The target is a protein from the bacterium Gemmata that belongs to the dual specificity protein phosphatase family, and the sequence here may be just one domain of it. The binding site is made mostly of loops, where exposed aromatic side chains sit among charged and polar ones.

Target sequence: MAAPKEIVFMSQSRAEAYDPRPTDAIISITDRDKPPADLYRGWCAELRISFDDVNPIEFPVDPDEGLLEIQEEQIQQIATFVLSLPENCETVAVHCRFGQSRSAGVARAVCHHFGLYFPPDYDCFNNFVFTRVRDALRSKSGAELGAAPNPS

The starting design is an 89-residue minibinder: MPEDDEEIGKIKREYSAPKGFTYTILIKIYRDKDGRRRYALYVRIQPSDDVVGDPNAPLPKYIKAENLDLEEFLDALRAAAAYLEALAQ

Structure prediction before any mutation:
């Protein structure tokens, strides 16, 4: 399993303008009602997921808004992606629409997992996303380290 | 809200503010298990679509105050208003 050297987070417009190296992986986060990001080819790995920038703990979800927070399946997809990066992966980029909240939450969780730098004064990340991804990385990583693969 | 509480009122408003903000204000009025009138204030602050890609775009933030009596609620409203006005400067 690869351990990246750097995690970066950015807006969708920056990600769409980014010409990746073969050592760059990306997690592309889009709003549920928006088209997928138009990314260059050449990323060593891509994950595409759609969820809205909401935190149900800090602001109650209103079904009438049509907004949906990150779901368990998506949290597991992120954790699996991060733990199965290609061996040549050096950088993981994470983008969302604005590059401030959802992508920062994921980036912070991944930085925490690998012991990489995340700006200590940056507090605008989506804490629900951060907490859920951090816990999933810890759980999957602990299961892989603490137990031999079970055939059943 | 605790499961025993009864929601008796809700006010929700969304505003497009100057300098690339969108904020959503939600006020809940409810009665707790003891029959006391309680208030909650939630504010969600987000960059508007107008500032996508701007490195100086406003940063997202939440304000949450729950289980307030009327006096505490009015204080929270005044504090939130002052904060939002400062962001719009």
């Amino acid at each position: 399993m690869a351990a990246p050297k750097e995690i970066v987070f950015m807006s969708q417009s920056r990600a769409e303008a980014y010409d990746p190296r073969p050592t760059d992986a990306i997690i592309s986060i889009t709003d549920r009602d928006k088209p997928p990001a138009d990314l260059y080819r050449g990323w060593c790995a891509e994950l595409r997921i759609s969820f809205d920038d909401v935190n149900p703990i800090e602001f109650p979800v209103d079904p009438d808004e049509g907004l949906l927070e990150i779901q368990e399946e998506q949290i597991q997809q992120i954790a699996t992606f991060v733990l199965s990066l290609p061996e040549n992966c050096e950088t993981v980029a994470v983008h969302c629409r604005f590059g401030q909240s959802r992508s920062a939450g994921v980036a912070r969780a991944v930085c925490h997992h690998f012991g990489l730098y995340f700006p200590p004064d940056y507090d605008c990340f989506n804490n629900f996303v951060f907490t859920r991804v951090r816990d999933a990385l810890r759980s999957k990583s602990g299961a892989e380290l603490g137990a031999a693969p079970n055939p059943s | 809200m605790p499961e025993d509480d009864e929601e008796i009122g809700k006010i929700k408003r969304e505003y497009s503010a100057p300098k690339g903000f969108t904020y959503t204000i939600l006020i809940k009025i409810y009665r707790d298990k003891d029959g006391r009138r309680r208030y909650a204030l939630y504010v969600r602050i987000q960059p508007s679509d107008d500032v996508v890609g701007d490195p100086n775009a406003p940063l997202p933030k939440y304000i949450k105050a729950e289980n307030l009596d009327l006096e505490e609620f009015l204080d929270a409203l005044r504090a939130a208003a002052a904060y939002l006005e400062a962001l719009a400067q």

The binder's sheet rests against the target's Phe59 and Pro60 and pairs positive charges with nearby acids, while a binder loop reaches the target's Arg97, Phe98, Gln100 and Cys124. All structures and binding outcomes here are computational predictions, and none has been measured.

## Design 1: S16R+Q46R+D49E+L59K

With S16R+Q46R+D49E+L59K in place, the target is predicted to be engaged less well than by the starting design, our current lead. Binder position 46 gives up its hydrogen bond to the backbone of target Asp53, and positions 58 and 59 lose contact with target Gln100. The binder's Glu49 keeps the salt bridge to target Arg97 but sits near the like-charged target Asp31. Position 16 makes no steady contact either way. The losses may explain the result, but no single mutation can be blamed.

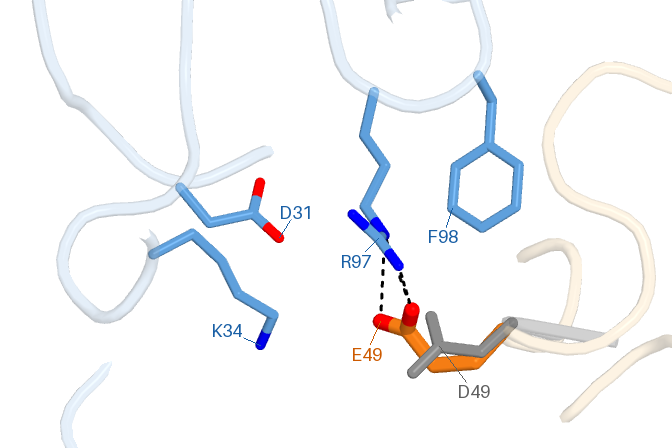
D49E near the target's Asp31, Lys34, Arg97 and Phe98, with the old side chain in gray, the new one in orange and target residues in blue. Throughout, dashed lines are the polar contacts of just the one model drawn; a bond that most other predictions lack is treated as absent in the text.

## Design 2: Q46A+V51S

Consider Q46A+V51S, which is expected to worsen binding sharply and yields no reliable model of the complex. Alanine cannot replace the hydrogen bond from the binder's Gln46 to the backbone of target Asp53. Serine puts a polar group where the binder's Val51 grazes target Phe98. Either change could be responsible.

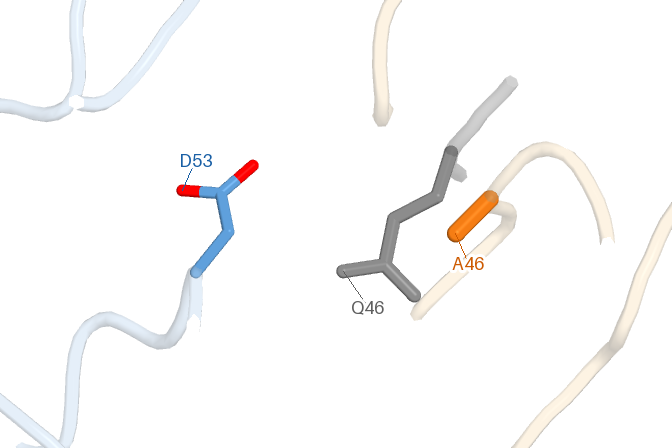
Q46A beside the target's Asp53.

## Design 3: V52D+L59K+P60M+Y62K

With V52D+L59K+P60M+Y62K in place, predicted binding is far weaker than for the current lead, and the binder finds no convincing placement. All four original residues pack against the target: Val52 on its Arg97 and Phe98, Leu59 and Pro60 around its Gln100 and Cys124, and Tyr62 on its Asn55, Glu58 and Phe59. Putting charges at three of these positions probably sacrifices too much packing.

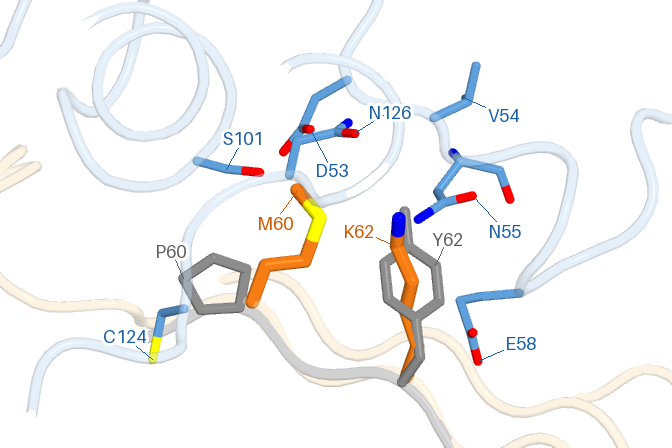
Y62K and P60M laid onto the earlier design's pose, near target residues including Asp53, Asn55, Glu58, Ser101 and Cys124.

## Design 4: A57P

The A57P variant is predicted to show stronger binding than the current lead, and it takes over that role. The binder's Ala57 and Pro58 lose their backbone hydrogen bonds to target Gln100, and other loop packing loosens. Meanwhile, the binder's Asp49 gains a salt bridge to target Lys34 and a backbone hydrogen bond to target Arg97, though it approaches target Asp31.

This mixed exchange does not clearly explain the gain. Proline restricts the backbone, so it may help hold the loop in a useful shape.

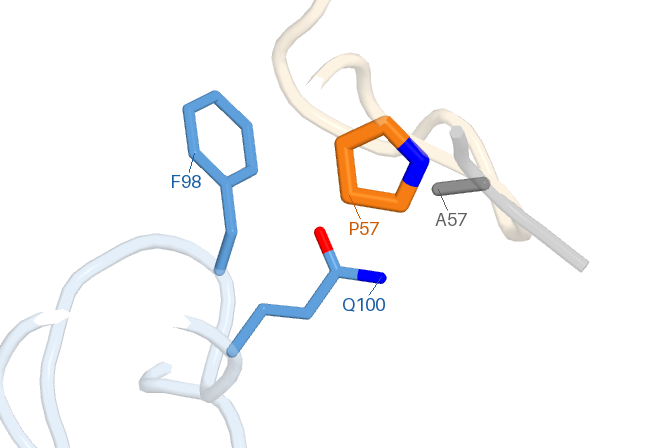
A57P beside the target's Phe98 and Gln100.

## Design 5: Q46R+L59K+P60A+R78K

Q46R+L59K+P60A+R78K in the binder, compared with the current lead, produces much looser predicted binding. Shrinking the binder's Pro60 to alanine removes its packing on target Asp53, leaving a faint touch on target Gln100. Binder Lys59 packs on target Cys124, position 46 only brushes target Asp53 before and after, and helix position 78 has no steady contact. Losing the proline's packing and rigidity is one possible cause.

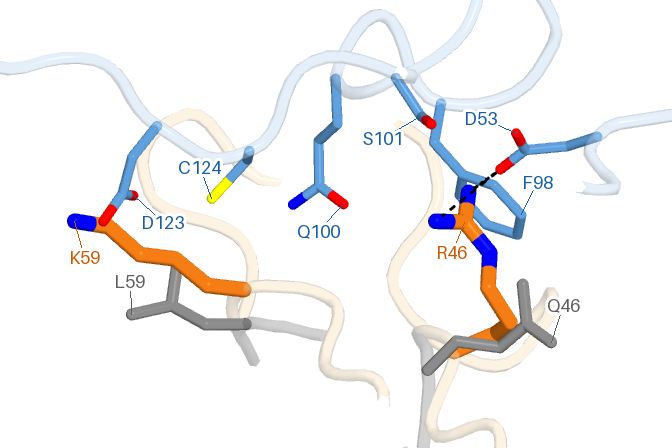
L59K and Q46R, with the old binder laid onto the new pose, near target residues including Asp53, Phe98, Gln100 and Cys124.

## Design 6: L59K

With L59K alone in place, the model has the target engaged far less well than by the current lead, with no dependable bound arrangement. The binder's Leu59 only skims target Gln100 and Cys124 in the lead, so lost contacts hardly account for the drop. Perhaps this spot suits a nonpolar side chain better than a flexible, charged one. L59K may also have hurt the earlier combinations containing it.

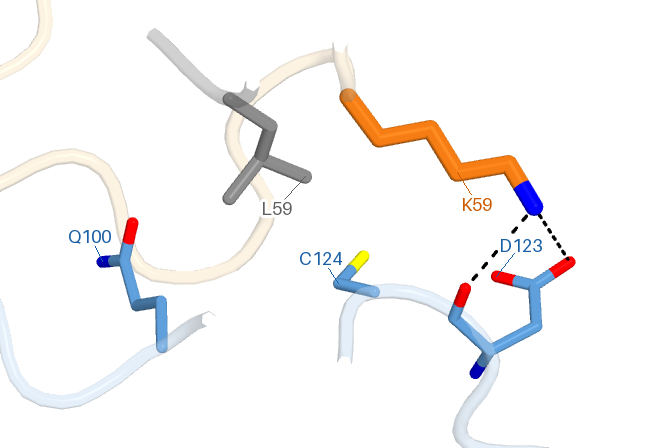
L59K near the target's Gln100, Asp123 and Cys124.

## Design 7: V51A+Y62H

Consider V51A+Y62H, which improves predicted binding and becomes the current lead, keeping A57P. The binder's Ala51 packs on target Phe98 as valine did. At binder position 62, histidine keeps only the packing on target Glu58, dropping tyrosine's contacts with target Asn55 and Phe59.

In the binder's loop, Val52 regains target Phe98, and Pro57 and Pro58 form backbone hydrogen bonds to target Gln100, while Asp49 loses its recent contacts. A better-seated loop may explain the gain, though neither mutation can claim it alone.

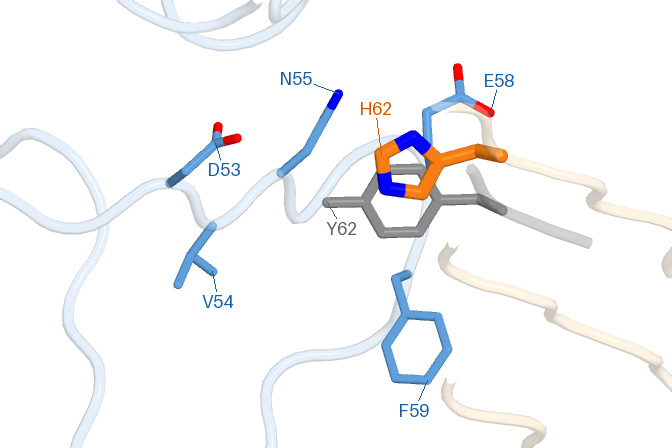
Y62H among the target's Asp53, Val54, Asn55, Glu58 and Phe59.

## Design 8: K12E

With K12E in place, computed binding is far weaker than for the current lead, and no trustworthy complex emerges. The binder's Lys12 forms salt bridges with target Asp62 and Glu65. Glutamate removes both and would face those acids with another negative charge, so repulsion is a likely explanation.

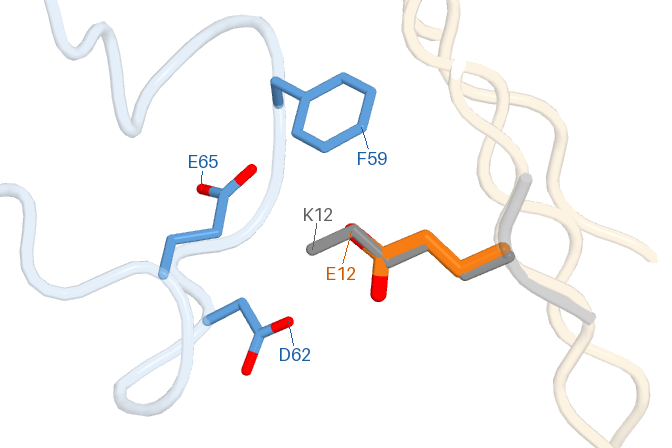
K12E laid onto the earlier design's pose, with the target's Phe59, Asp62 and Glu65.

## Design 9: L59R+K64R

The L59R+K64R variant is expected to bind much more weakly than the current lead. The binder's Arg64 keeps lysine's hydrogen bond to the backbone of target Ile57 and trades packing on target Glu58 for a salt bridge. Binder Arg59 retains target Cys124 but loses leucine's packing on target Gln100. Given the L59K result, a positive charge at position 59 is the likelier culprit, although K64R is not cleared.

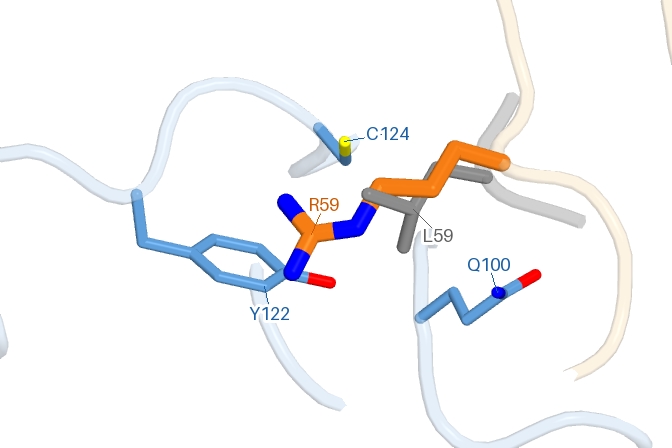
L59R near the target's Gln100, Tyr122 and Cys124.

## Design 10: R44A

R44A, set against the current lead, produces far looser modelled binding and leaves the binder's placement uncertain. The binder's Arg44 does two jobs, packing on target Phe59 and forming a salt bridge with target Glu65. Alanine has neither the reach nor the charge, which plausibly explains the size of the loss.

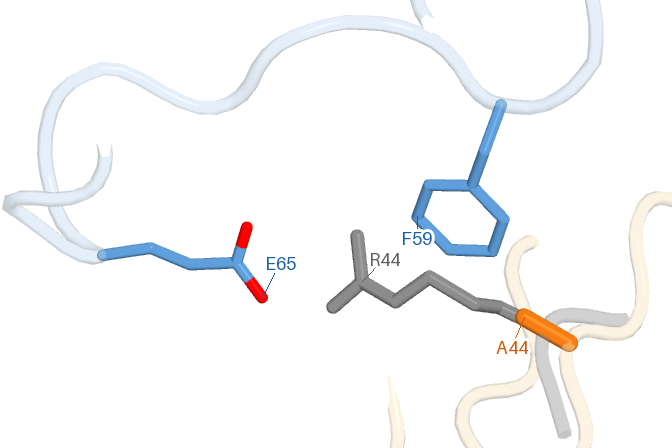
R44A laid onto the earlier design's pose, beside the target's Phe59 and Glu65.

## Design 11: K12R+Y42S

With K12R+Y42S in place, the target is expected to be engaged far less well than by the current lead, and the complex cannot be modelled reliably. Arginine preserves the binder's positive charge facing target Asp62 and Glu65, albeit in a different shape. Serine removes the binder ring that packs on target Phe59 and Pro60. That looks like the more disruptive change, but the pair cannot be separated here.

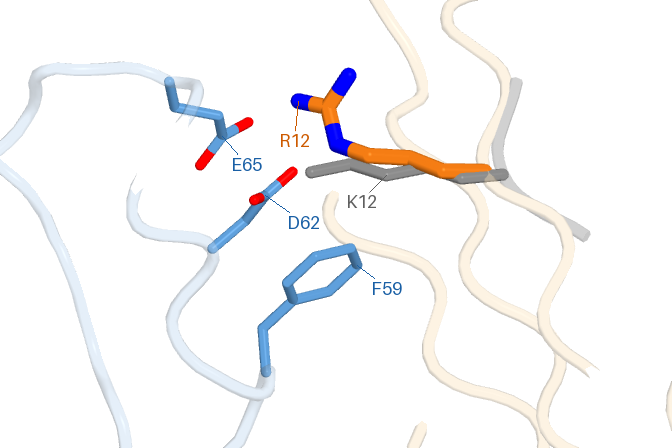
K12R laid onto the earlier design's pose, with the target's Phe59, Asp62 and Glu65.

## Design 12: D49E+K61R

Consider D49E+K61R, which leaves predicted binding about the same, so the current lead stays. Neither original binder residue has a steady target contact in the lead. The longer Glu49 reaches target Arg97 to form a salt bridge, and Arg61 just grazes target Cys124. An exposed salt bridge competes with water, which may be why the new one brings no clear benefit.

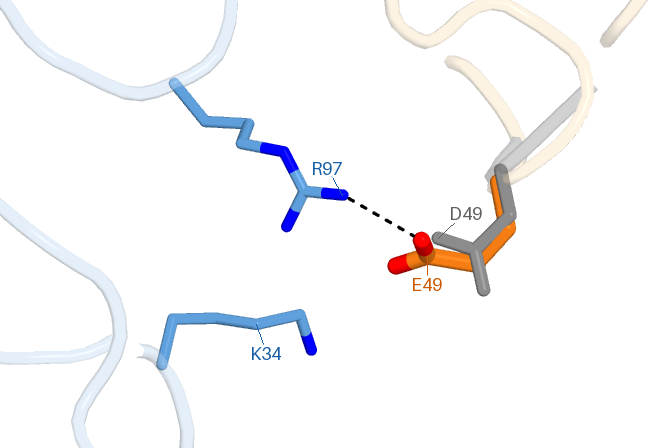
D49E near the target's Lys34 and Arg97.

## Design 13: K12D+L26M+V52A+H62F

With K12D+L26M+V52A+H62F in place, predicted binding falls far below that of the current lead, with no credible bound structure. Binder Asp12 repeats the charge reversal opposite target Asp62 and Glu65, which could be enough by itself. The other mutations alter side chains that pack on the target: Leu26 on its Phe59 and Pro60, Val52 on its Phe98, and His62 on its Glu58. Their individual effects remain unknown.

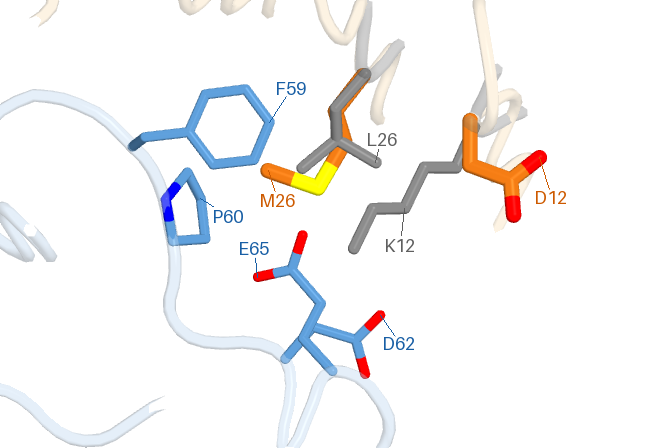
K12D and L26M laid onto the earlier design's pose, with the target's Phe59, Pro60, Asp62 and Glu65.

## Design 14: Y42H

The Y42H variant is predicted to bind far more weakly than the current lead, and it has no well-defined position on the target. Histidine is still aromatic, but it is smaller and more polar than the binder's Tyr42. Together with the earlier serine variant, this suggests that target Phe59 and Pro60 need a broad, largely nonpolar ring to cover them.

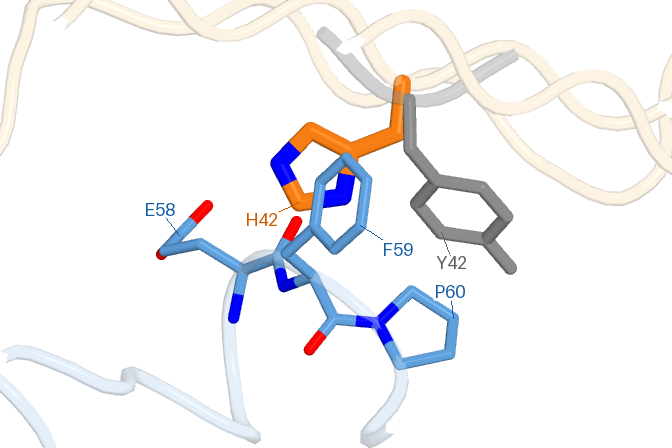
Y42H laid onto the earlier design's pose, beside the target's Glu58, Phe59 and Pro60.

## Design 15: Q46R+D49E+K61R+H62Y

Q46R+D49E+K61R+H62Y, compared with the current lead, produces tighter predicted binding and is carried forward. The binder's Arg46 keeps the hydrogen bond to the backbone of target Asp53 and adds packing there. Restored binder Tyr62 covers target Asn55 and Phe59 as well as Glu58. Binder Glu49 and Arg61 form salt bridges with target Arg97 and Asp123 respectively, although Glu49 lies near target Asp31. Binder Val52 also regains target Arg97.

Since D49E+K61R alone changes little, Q46R, H62Y or their interplay with that pair probably supplies the gain. Q46R also appears in two designs with weaker predicted binding, but both contain L59K.

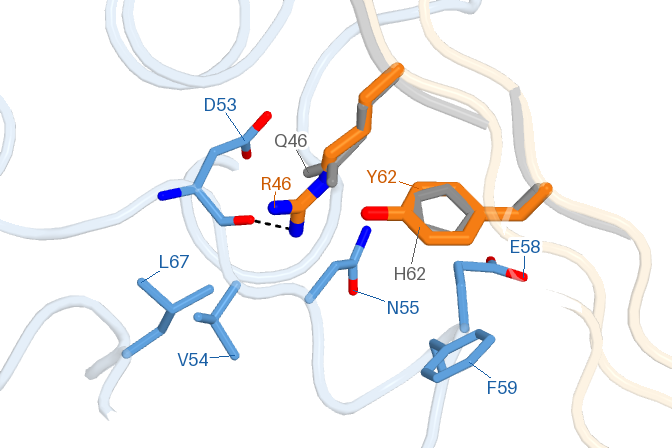
H62Y and Q46R near the target's Asp53, Val54, Asn55, Glu58, Phe59 and Leu67.

## What the target wants

Design 15 is the best overall, with a confidently modelled interface and far stronger predicted binding than the start. It carries Q46R+D49E+V51A+A57P+K61R, with position 62 back to tyrosine.

Final sequence: MPEDDEEIGKIKREYSAPKGFTYTILIKIYRDKDGRRRYALYVRIRPSEDAVGDPNPPLPRYIKAENLDLEEFLDALRAAAAYLEALAQ

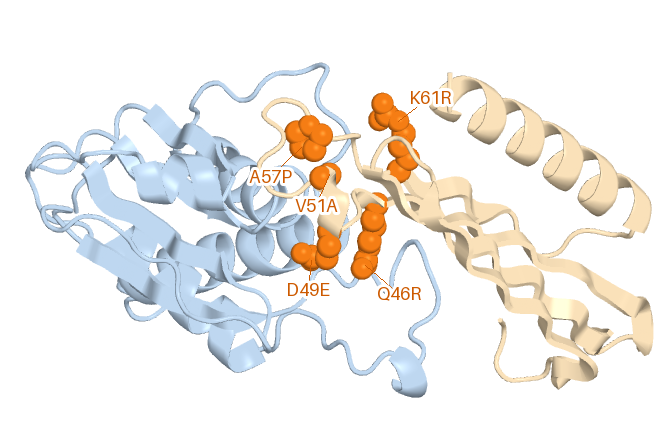
The final complex, with the target in pale blue, the binder in pale orange and side chains that differ from the start as orange spheres.

The predictions favor a binder that covers target Phe59 and Pro60 with a large ring at position 42, supported by Leu26, and answers the target's acids with positive charges. Binder Lys12 faces target Asp62 and Glu65, while the long Arg44 reaches both target Glu65 and Phe59. Single mutations give the clearest support for Lys12, Tyr42 and Arg44.

In the binder's loop, the predictions favor proline at 57 and leucine at 59, with Val52 and Pro60 adding nonpolar packing around target Phe98, Gln100 and Cys124. Binder Arg46, Glu49, Ala51, Arg61 and Tyr62 suit the best design, but their support comes from combinations. The changes to avoid in the binder are an acid at 12, a smaller polar residue at 42, a shortened side chain at 44 and a positive charge at 59.